# Designing a helical binder for a HepT-like domain

A tyrosine, with two arginines beside it, marks one end of the site on our target, a HepT-like domain-containing protein from Cyanophyceae. The starting binder is a 63-residue miniprotein that reaches this site with two helices. All structures and binding effects here are computed rather than measured, and they may be mistaken.

Target sequence: MTNRDIFQRIEQELTELEAVTNQVQRFLQEREITQSSVSQDAIINALALTLHSFYTGVERIFQVVARQIDYLEPSGENWHRQLLEQMSLEIPEIRPALISTSIRTDLDEIRRFRHVVRSIYAYKIESKPVLKLANKIPTIWKDLEGEIRQFIYTFS

Starting binder: SREERLERRQRRLEREKERLLRQLREVDARGDDRERDEEEDRLEAELARVLEELIAVYMAREQ

Structure prediction before any mutation:
Amino acid sequence: MTNRDIFQRIEQELTELEAVTNQVQRFLQEREITQSSVSQDAIINALALTLHSFYTGVERIFQVVARQIDYLEPSGENWHRQLLEQMSLEIPEIRPALISTSIRTDLDEIRRFRHVVRSIYAYKIESKPVLKLANKIPTIWKDLEGEIRQFIYTFS
Amino acid sequence: SREERLERRQRRLEREKERLLRQLREVDARGDDRERDEEEDRLEAELARVLEELIAVYMAREQ
Repeated sequence: MTNRDIFQRIEQELTELEAVTNQVQRFLQEREITQSSVSQDAIINALALTLHSFYTGVERIFQVVARQIDYLEPSGENWHRQLLEQMSLEIPEIRPALISTSIRTDLDEIRRFRHVVRSIYAYKIESKPVLKLANKIPTIWKDLEGEIRQFIYTFS
Repeated sequence: SREERLERRQRRLEREKERLLRQLREVDARGDDRERDEEEDRLEAELARVLEELIAVYMAREQ
């Protein structure tokens, strides 16, 4: 792929992440309106799934960079964590860091949230951890988008 | 009637939700690898769509 093709792919994924962020915000608004416990529980589950969708979308960007720029994609048991760490590191003579340590820390919180999401398959999940993380998504998205766009500008 | 249509839609969506939850529990029991993650992601996207539709029905019935 050319650099233009790589960046066009990343732009497509950024558009999808914006839509996911808007979905999180819509669910948060709906939760404030609805009165029934059934609706509240469904919204909490939907938020949890949407938080994971956000992280999966971010990972698709990271995979493009790993495959097409780094030519080194983590594999094995801990590949999710290794991929995130790789994106926070400069690779000498290849690329600067894609994301700051601050964003890596925020994203790591969402990454670790995965096993909370899986618990919805068997148990009612606690609303407070879901809501706490969901309320951070707009800020995380704004900062992440800014850092990725700066990377594209600098690397291109 | 509108209420009868909403009730039928809710029951259908609830059955679909339960089917997806069963499938996800089965996939989750397999352990971690990329193929499991991909199937899990597909089922979760479908579950999110079903939950979004359920929320809309629940809220319409609150009106």

The target's Tyr121 sits between the binder's helices, near target Arg114 and Arg118. Helix 2 of the binder continues across the target's Leu49 and Phe27 to a loop running from Thr34 to Ser36. Each mutant is built on the running best and compared with it. Replaced residues always belong to the binder, and the partners they touch belong to the target.

## The middle and ends of helix 2

We begin with Asp32 to Glu and Glu52 to Asp. Asp32, in the binder's loop, only grazes Arg118, while Glu52 on helix 2 rests against Phe27. The mutant is predicted to bind better and becomes the running best. Glu32 has no lasting partner, but Asp52 keeps Phe27 and adds a salt bridge to Arg26. The shorter acid may place its charge more suitably, although neither replacement is tested alone.

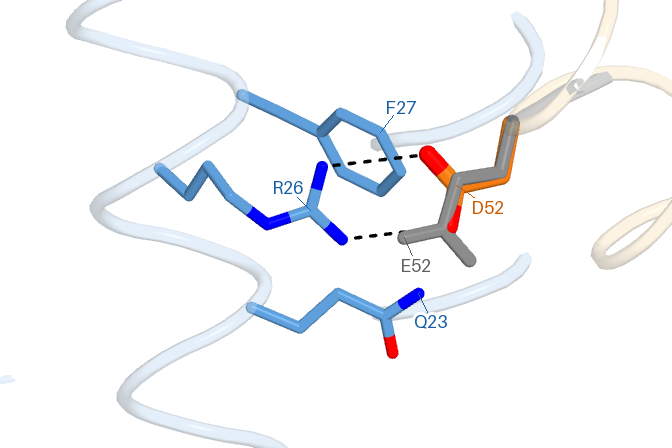
Glu52 to Asp near target Gln23, Arg26 and Phe27, with the old side chain gray, the new one orange and target residues blue. In every panel, a dashed line is a polar contact in that particular model; the discussion ignores those that don't recur across predictions.

Next come Glu40 to Lys and Glu62 to Ser, at opposite ends of helix 2. Glu40 forms salt bridges with Arg114 and Arg118 and hydrogen-bonds to Tyr121. Glu62 hydrogen-bonds to Thr34, Ser36 and Ser39. The pair is computed to be strongly unfavorable. No reliable bound arrangement emerges, so we can only infer that lysine is repelled by the arginines, that serine falls short of the loop, or both.

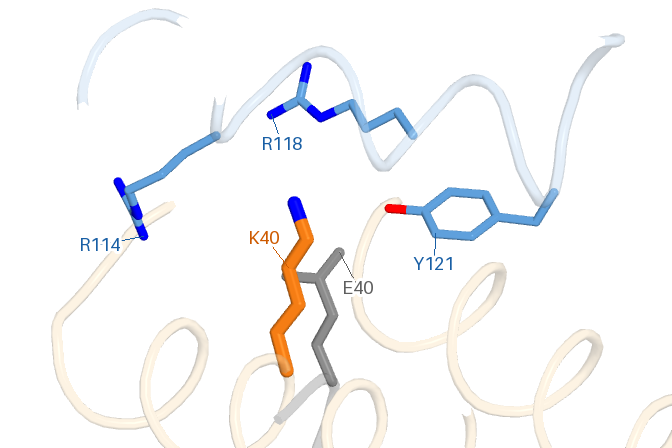
Glu40 to Lys beside target Arg114, Arg118 and Tyr121.

Glu40 to Leu alters the same arginine partner, along with Tyr58 to Phe, where the helix 2 tyrosine lies on Val38, Ser39 and Ala42. Predicted binding is about the same, and the running best stands. Leu40 packs against Tyr121, Phe58 keeps Val38 and Ser39, and binder Leu21 gains Ile120. New nonpolar contact may offset the lost salt bridges.

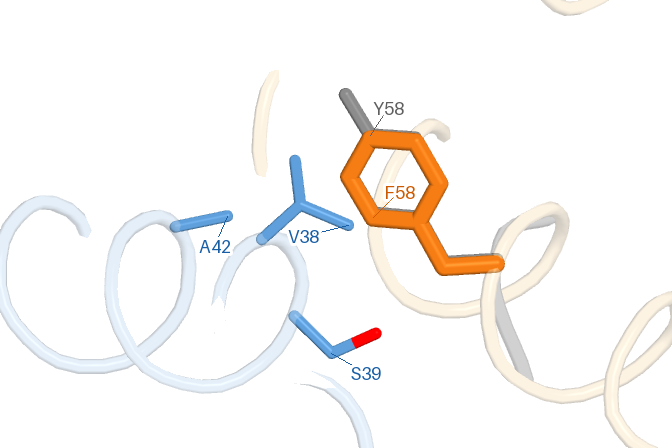
Tyr58 to Phe against target Val38, Ser39 and Ala42.

Now take Glu38 to Arg and Ala48 to Leu, both on helix 2. Glu38 has no steady partner, and Ala48 touches only Leu49. This mutant is computed to be favorable, so both replacements join the running best. Arg38 stays clear of the target, whereas Leu48 spans Phe27, Ala46 and Leu49. Filling a hydrophobic space is the likely benefit, though an indirect effect of Arg38 remains possible.

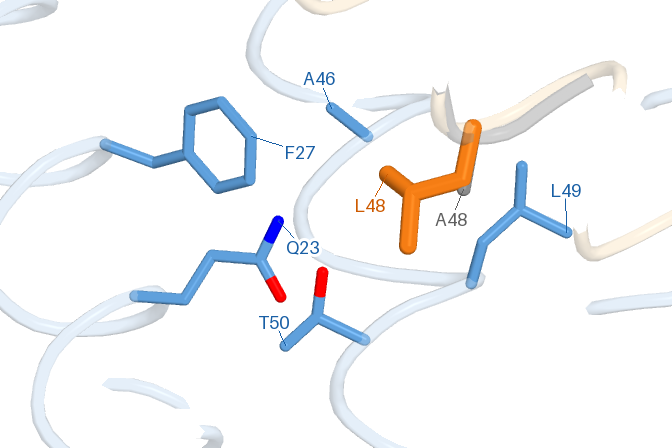
Ala48 to Leu among target Gln23, Phe27, Ala46, Leu49 and Thr50.

Glu40 to Leu returns with Met59 to Arg. Glu40 again starts from its arginine and tyrosine contacts, and Met59, late in helix 2, lies across Glu30, Ile33 and Thr34. The mutant is predicted to bind worse. Arg59 forms a salt bridge with Glu30 but leaves Thr34, and Leu40 now only brushes Arg118 and Tyr121. The new charge pair apparently fails to repay the losses at the two positions.

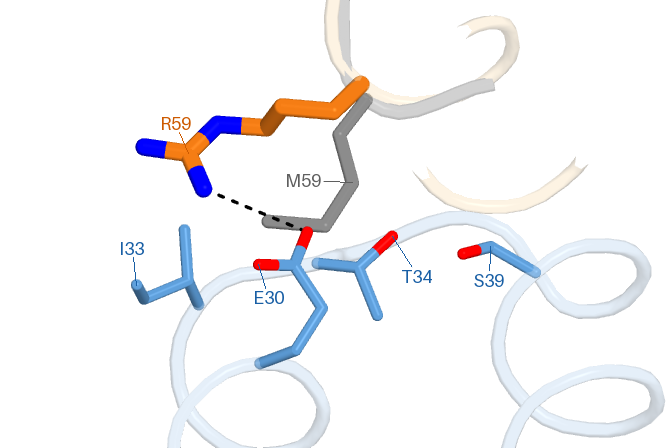
Met59 to Arg near target Glu30, Ile33, Thr34 and Ser39.

Glu40 to Asp shortens the acid facing the arginines, and Glu62 to Leu replaces the residue that hydrogen-bonds to Thr34, Ser36 and the loop backbone. Together they are computed to be very unfavorable, with no dependable model of the complex. Leucine's side chain cannot accept hydrogen bonds, which offers one explanation. Position 40 also changes, however, so the cause is not isolated.

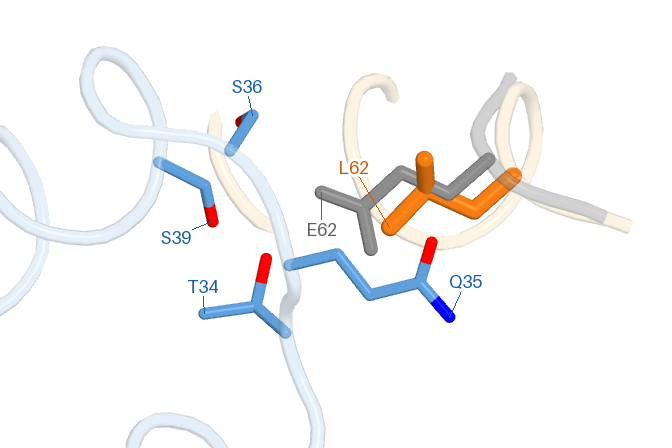
Glu62 to Leu, laid onto the earlier design's pose, with target Thr34, Gln35, Ser36 and Ser39.

## The Tyr121 end and the Glu30 edge

Leu24 on helix 1 packs against Tyr121, and Asp41 on helix 2 lightly touches His52 and Arg114. With Leu24 to Phe and Asp41 to Glu, the design is predicted to bind worse. Phe24 reaches Arg118 as well as Tyr121, and Glu41 pairs with Arg60. Yet binder Glu40 loses its bonds to Arg114 and Tyr121, suggesting that the larger side chains disturb their neighbors.

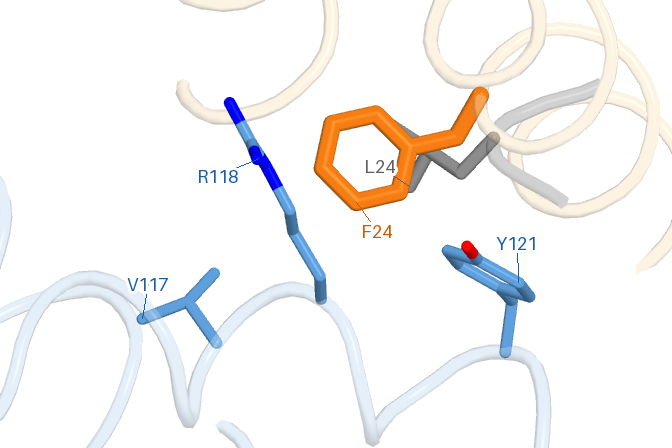
Leu24 to Phe beside target Val117, Arg118 and Tyr121.

Consider Asp52 to Tyr with Met59 to His. Asp52 pairs with Arg26 and touches Phe27, though it sits near the like-charged Glu30. Met59 covers Glu30, Ile33 and Thr34. The mutant is predicted to bind much worse. Tyr52 retains only Phe27, His59 scarcely meets Glu30, and binder Glu62 loses its hold on Thr34. Losing the salt bridge and loosening the helix end could both contribute.

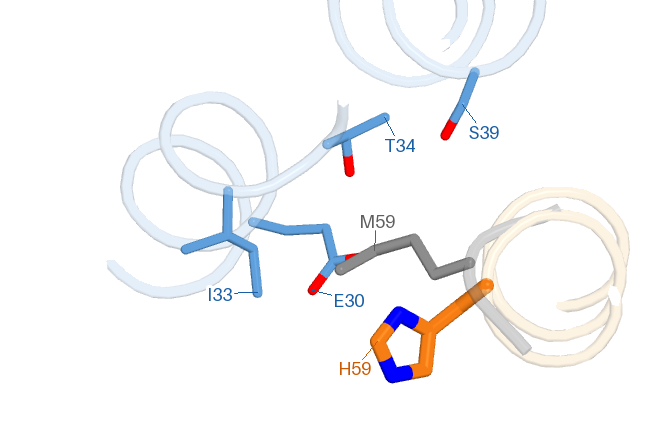
Met59 to His near target Glu30, Ile33, Thr34 and Ser39.

Glu16 to Gln changes a helix 1 residue with no steady partner. Alongside it, Glu44 to Gln neutralizes a helix 2 residue that packs against Leu49, pairs with Arg114 and hydrogen-bonds to Tyr121. The computed effect is roughly neutral, and neither is kept. Gln16 stays free, while Gln44 holds Leu49 and hydrogen-bonds to His52 and Tyr121. An amide of similar size seems able to substitute for the acid.

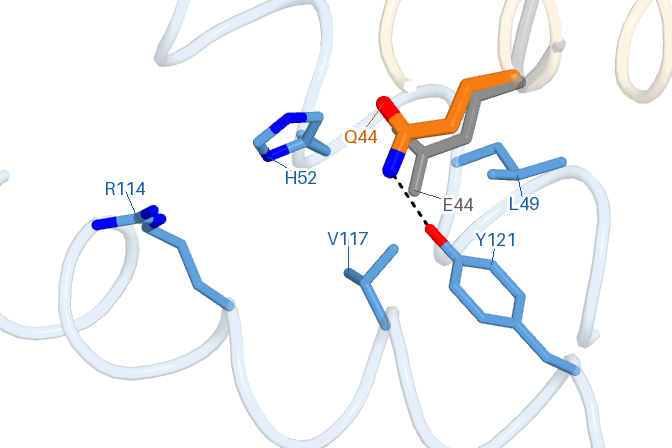
Glu44 to Gln among target Leu49, His52, Arg114, Val117 and Tyr121.

Leu24 to Ile and Glu40 to Leu change residues that meet Tyr121 from different helices. The combination is computed to be unfavorable. Ile24 still touches the ring, but Leu40 only skims Arg118. Binder Arg25 also loses its hydrogen bond to the Tyr121 backbone, and binder Asp28 leaves the ring. Isoleucine branches closer to the backbone than leucine does, which may shift how helix 1 sits.

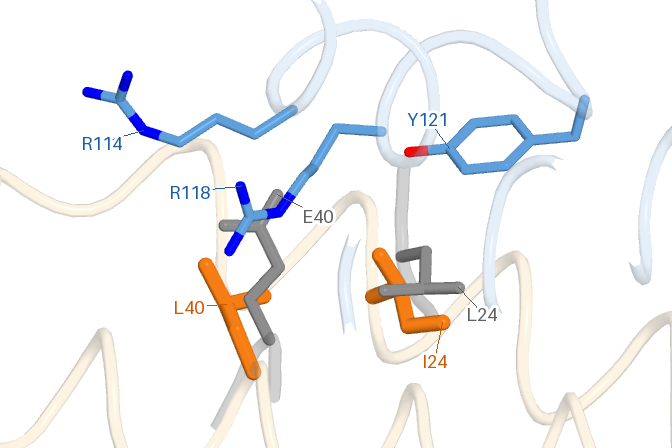
Glu40 to Leu and Leu24 to Ile around target Arg114, Arg118 and Tyr121.

Leu24 to Arg puts a charge in place of that same Tyr121 contact, while Arg36 to Met removes a helix 2 charge lying close to Arg118. This mutant is predicted to bind far worse. Met36 finds no lasting partner, Arg24 now brings positive charge near Arg118, and binder Arg25 lets go of Tyr121 and Ala122. The repulsion appears simply to move, at the expense of packing around the tyrosine.

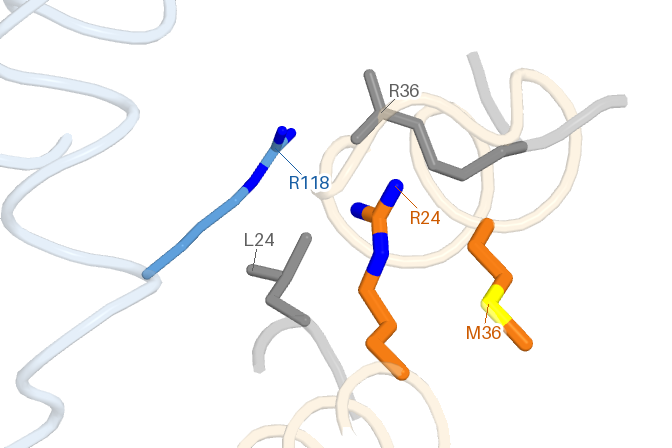
Leu24 to Arg and Arg36 to Met near target Arg118, with the old binder laid onto the new pose.

## The Leu49 patch and its flanks

In mid-helix 2, Leu47 touches Leu49, and Asp52 engages Arg26 and Phe27. Leu47 to Tyr with Asp52 to Lys is computed to be unfavorable. Tyr47 extends to Ile120, and Lys52 lies against Gln23 and Phe27. The Arg26 salt bridge is gone, though, and binder Glu40 leaves Tyr121. Those losses plausibly outweigh the added surface.

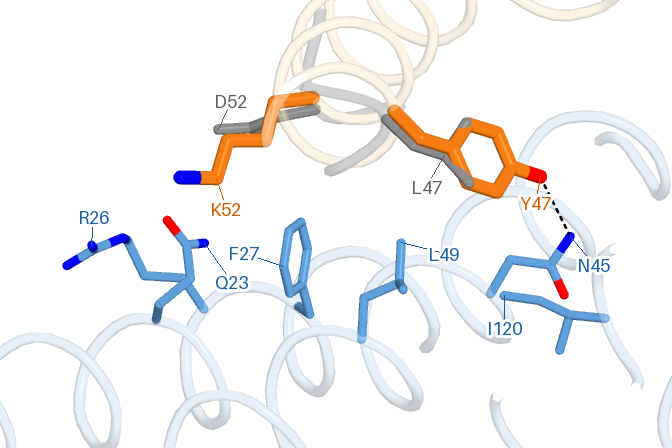
Asp52 to Lys and Leu47 to Tyr with target Gln23, Arg26, Phe27, Asn45, Leu49 and Ile120.

Asp37 to Ser changes a helix 2 residue in marginal contact with Arg118. Leu48 to Phe enlarges the side chain set among Phe27, Ala46 and Leu49. The result is predicted to bind much worse. Ser37 has no steady partner, Phe48 trades Ala46 for Gln23, and several contacts around Tyr121 and Arg114 disappear. The rigid ring may be too bulky for this space, although removing an acid near Arg118 could also matter.

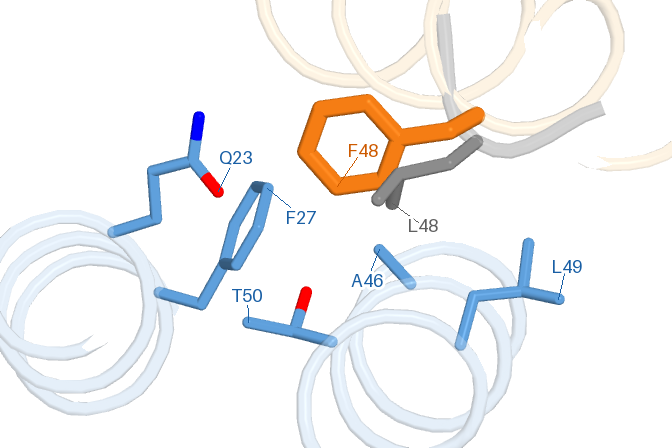
Leu48 to Phe among target Gln23, Phe27, Ala46, Leu49 and Thr50.

Leu21 on helix 1 rests against Tyr121, and Tyr58 covers Val38, Ser39 and Ala42. Leu21 to Phe with Tyr58 to Trp is computed to be strongly unfavorable. Phe21 adds Ile120, but both Trp58 and binder Leu51 lose Ala42. Phe58 also gave up Ala42 without an evident penalty, so that contact alone is a poor explanation. The extra bulk may instead lift the helix.

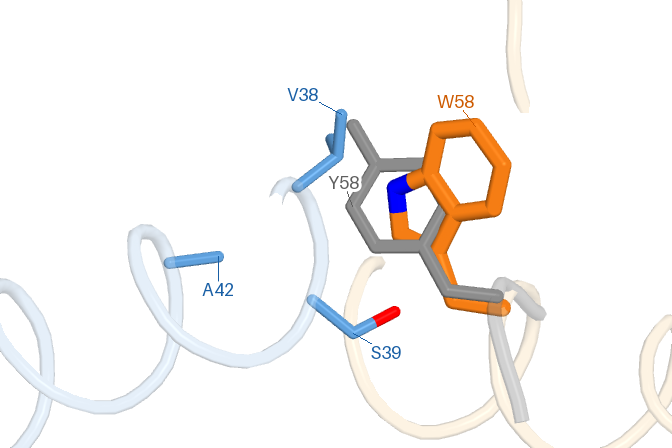
Tyr58 to Trp against target Val38, Ser39 and Ala42.

Glu40 to Ala and Asp52 to Tyr replace the acids paired with Arg114 and Arg118 at one spot and Arg26 at another. The mutant is predicted to bind far worse. Ala40 makes no steady contact, and Tyr52 packs against Gln23 and Phe27. Giving up salt bridges in both places probably costs more than the aromatic contact returns.

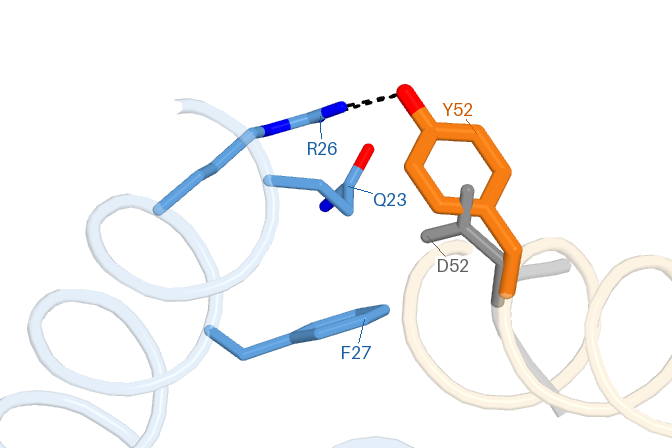
Asp52 to Tyr near target Gln23, Arg26 and Phe27.

## The tyrosine and its neighboring arginines

Leu21 to Phe is now combined with Glu40 to Lys, changing a Tyr121 packing partner and the acid between the arginines. The pair is computed to be unfavorable. Phe21 spreads over Ile120, Tyr121 and Tyr123, but Lys40 sits near Arg118, and binder Glu44 loses its bonds to Arg114 and Tyr121. Charge reversal is a likely cause, although Phe21 is not cleared.

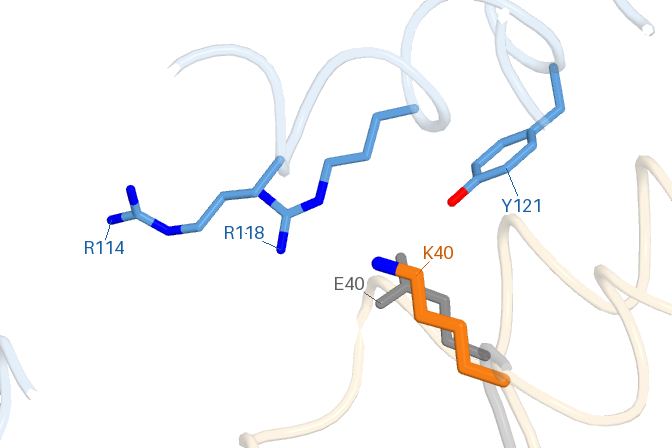
Glu40 to Lys facing target Arg114, Arg118 and Tyr121.

Leu21 to Val and Leu24 to Met alter both helix 1 leucines that touch Tyr121. This mutant is predicted to bind much worse. Both new side chains still reach the ring, while binder Arg25 loses Ala122 and binder Glu40 loses its bonds to Arg114 and Tyr121. The contacts do not fully explain so large a drop, but exact shape may matter here.

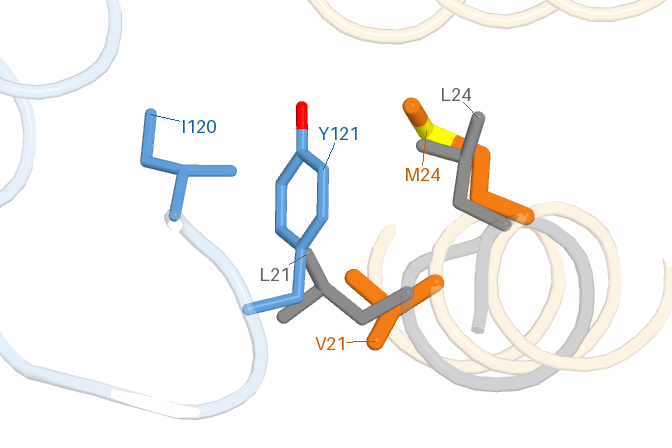
Leu21 to Val and Leu24 to Met beside target Ile120 and Tyr121.

Arg15 to Ala changes a helix 1 residue with no steady partner, and Glu44 to Gln again alters the contact with Leu49, Arg114 and Tyr121. Predicted binding is essentially unchanged, and the running best stays. Ala15 remains free, and Gln44 once more touches Leu49 and hydrogen-bonds to His52 and Tyr121. This supports the inference that position 44 can do without its charge.

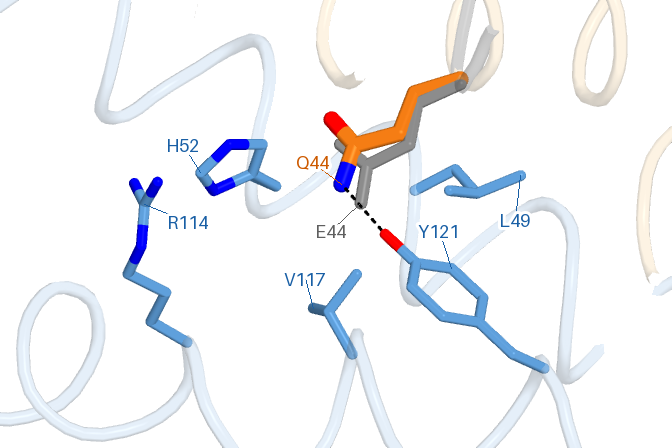
Glu44 to Gln with target Leu49, His52, Arg114, Val117 and Tyr121.

## What this target wants

The best design overall carries Asp32 to Glu, Glu38 to Arg, Ala48 to Leu and Glu52 to Asp. It is predicted to bind far better than the start, with a confidently modelled interface.

Final binder: SREERLERRQRRLEREKERLLRQLREVDARGEDRERDREEDRLEAELLRVLDELIAVYMAREQ

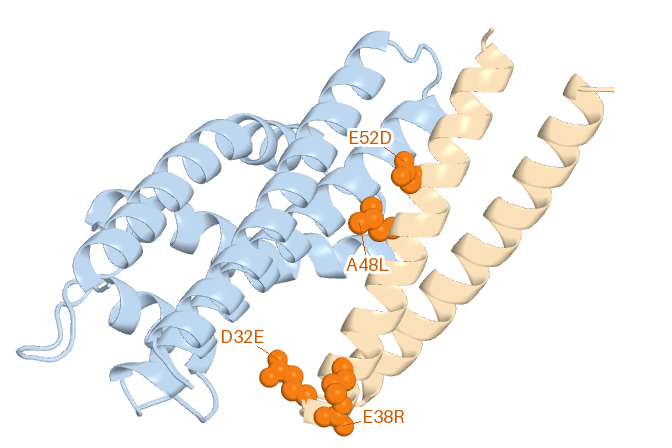
The whole final complex, with the target pale blue, the binder pale orange and side chains that differ from the start as orange spheres.

Since replacements come in pairs, preferences at single positions remain inferences. Around target Tyr121, the predictions favor leucines at binder positions 21 and 24, with binder Arg25 bonding to the tyrosine's backbone. Glutamate is the safest choice at binder position 40, facing the target's arginines, although leucine is tolerated in one pairing. Position 44 accepts glutamate or glutamine.

Along the rest of helix 2, the predictions favor leucine at 48 for the target's Phe27, Ala46 and Leu49, and aspartate at 52 for its Arg26. Binder Leu47, Leu51 and Ile55 supply further nonpolar packing. Tyrosine or phenylalanine suits 58, methionine suits 59, and glutamate at 62 hydrogen-bonds to the target's loop.

The predictions argue against added positive charge near target Arg118, larger rings at binder positions 21, 24, 47, 48 and 58, and new contacts that come at the cost of the fit around target Tyr121.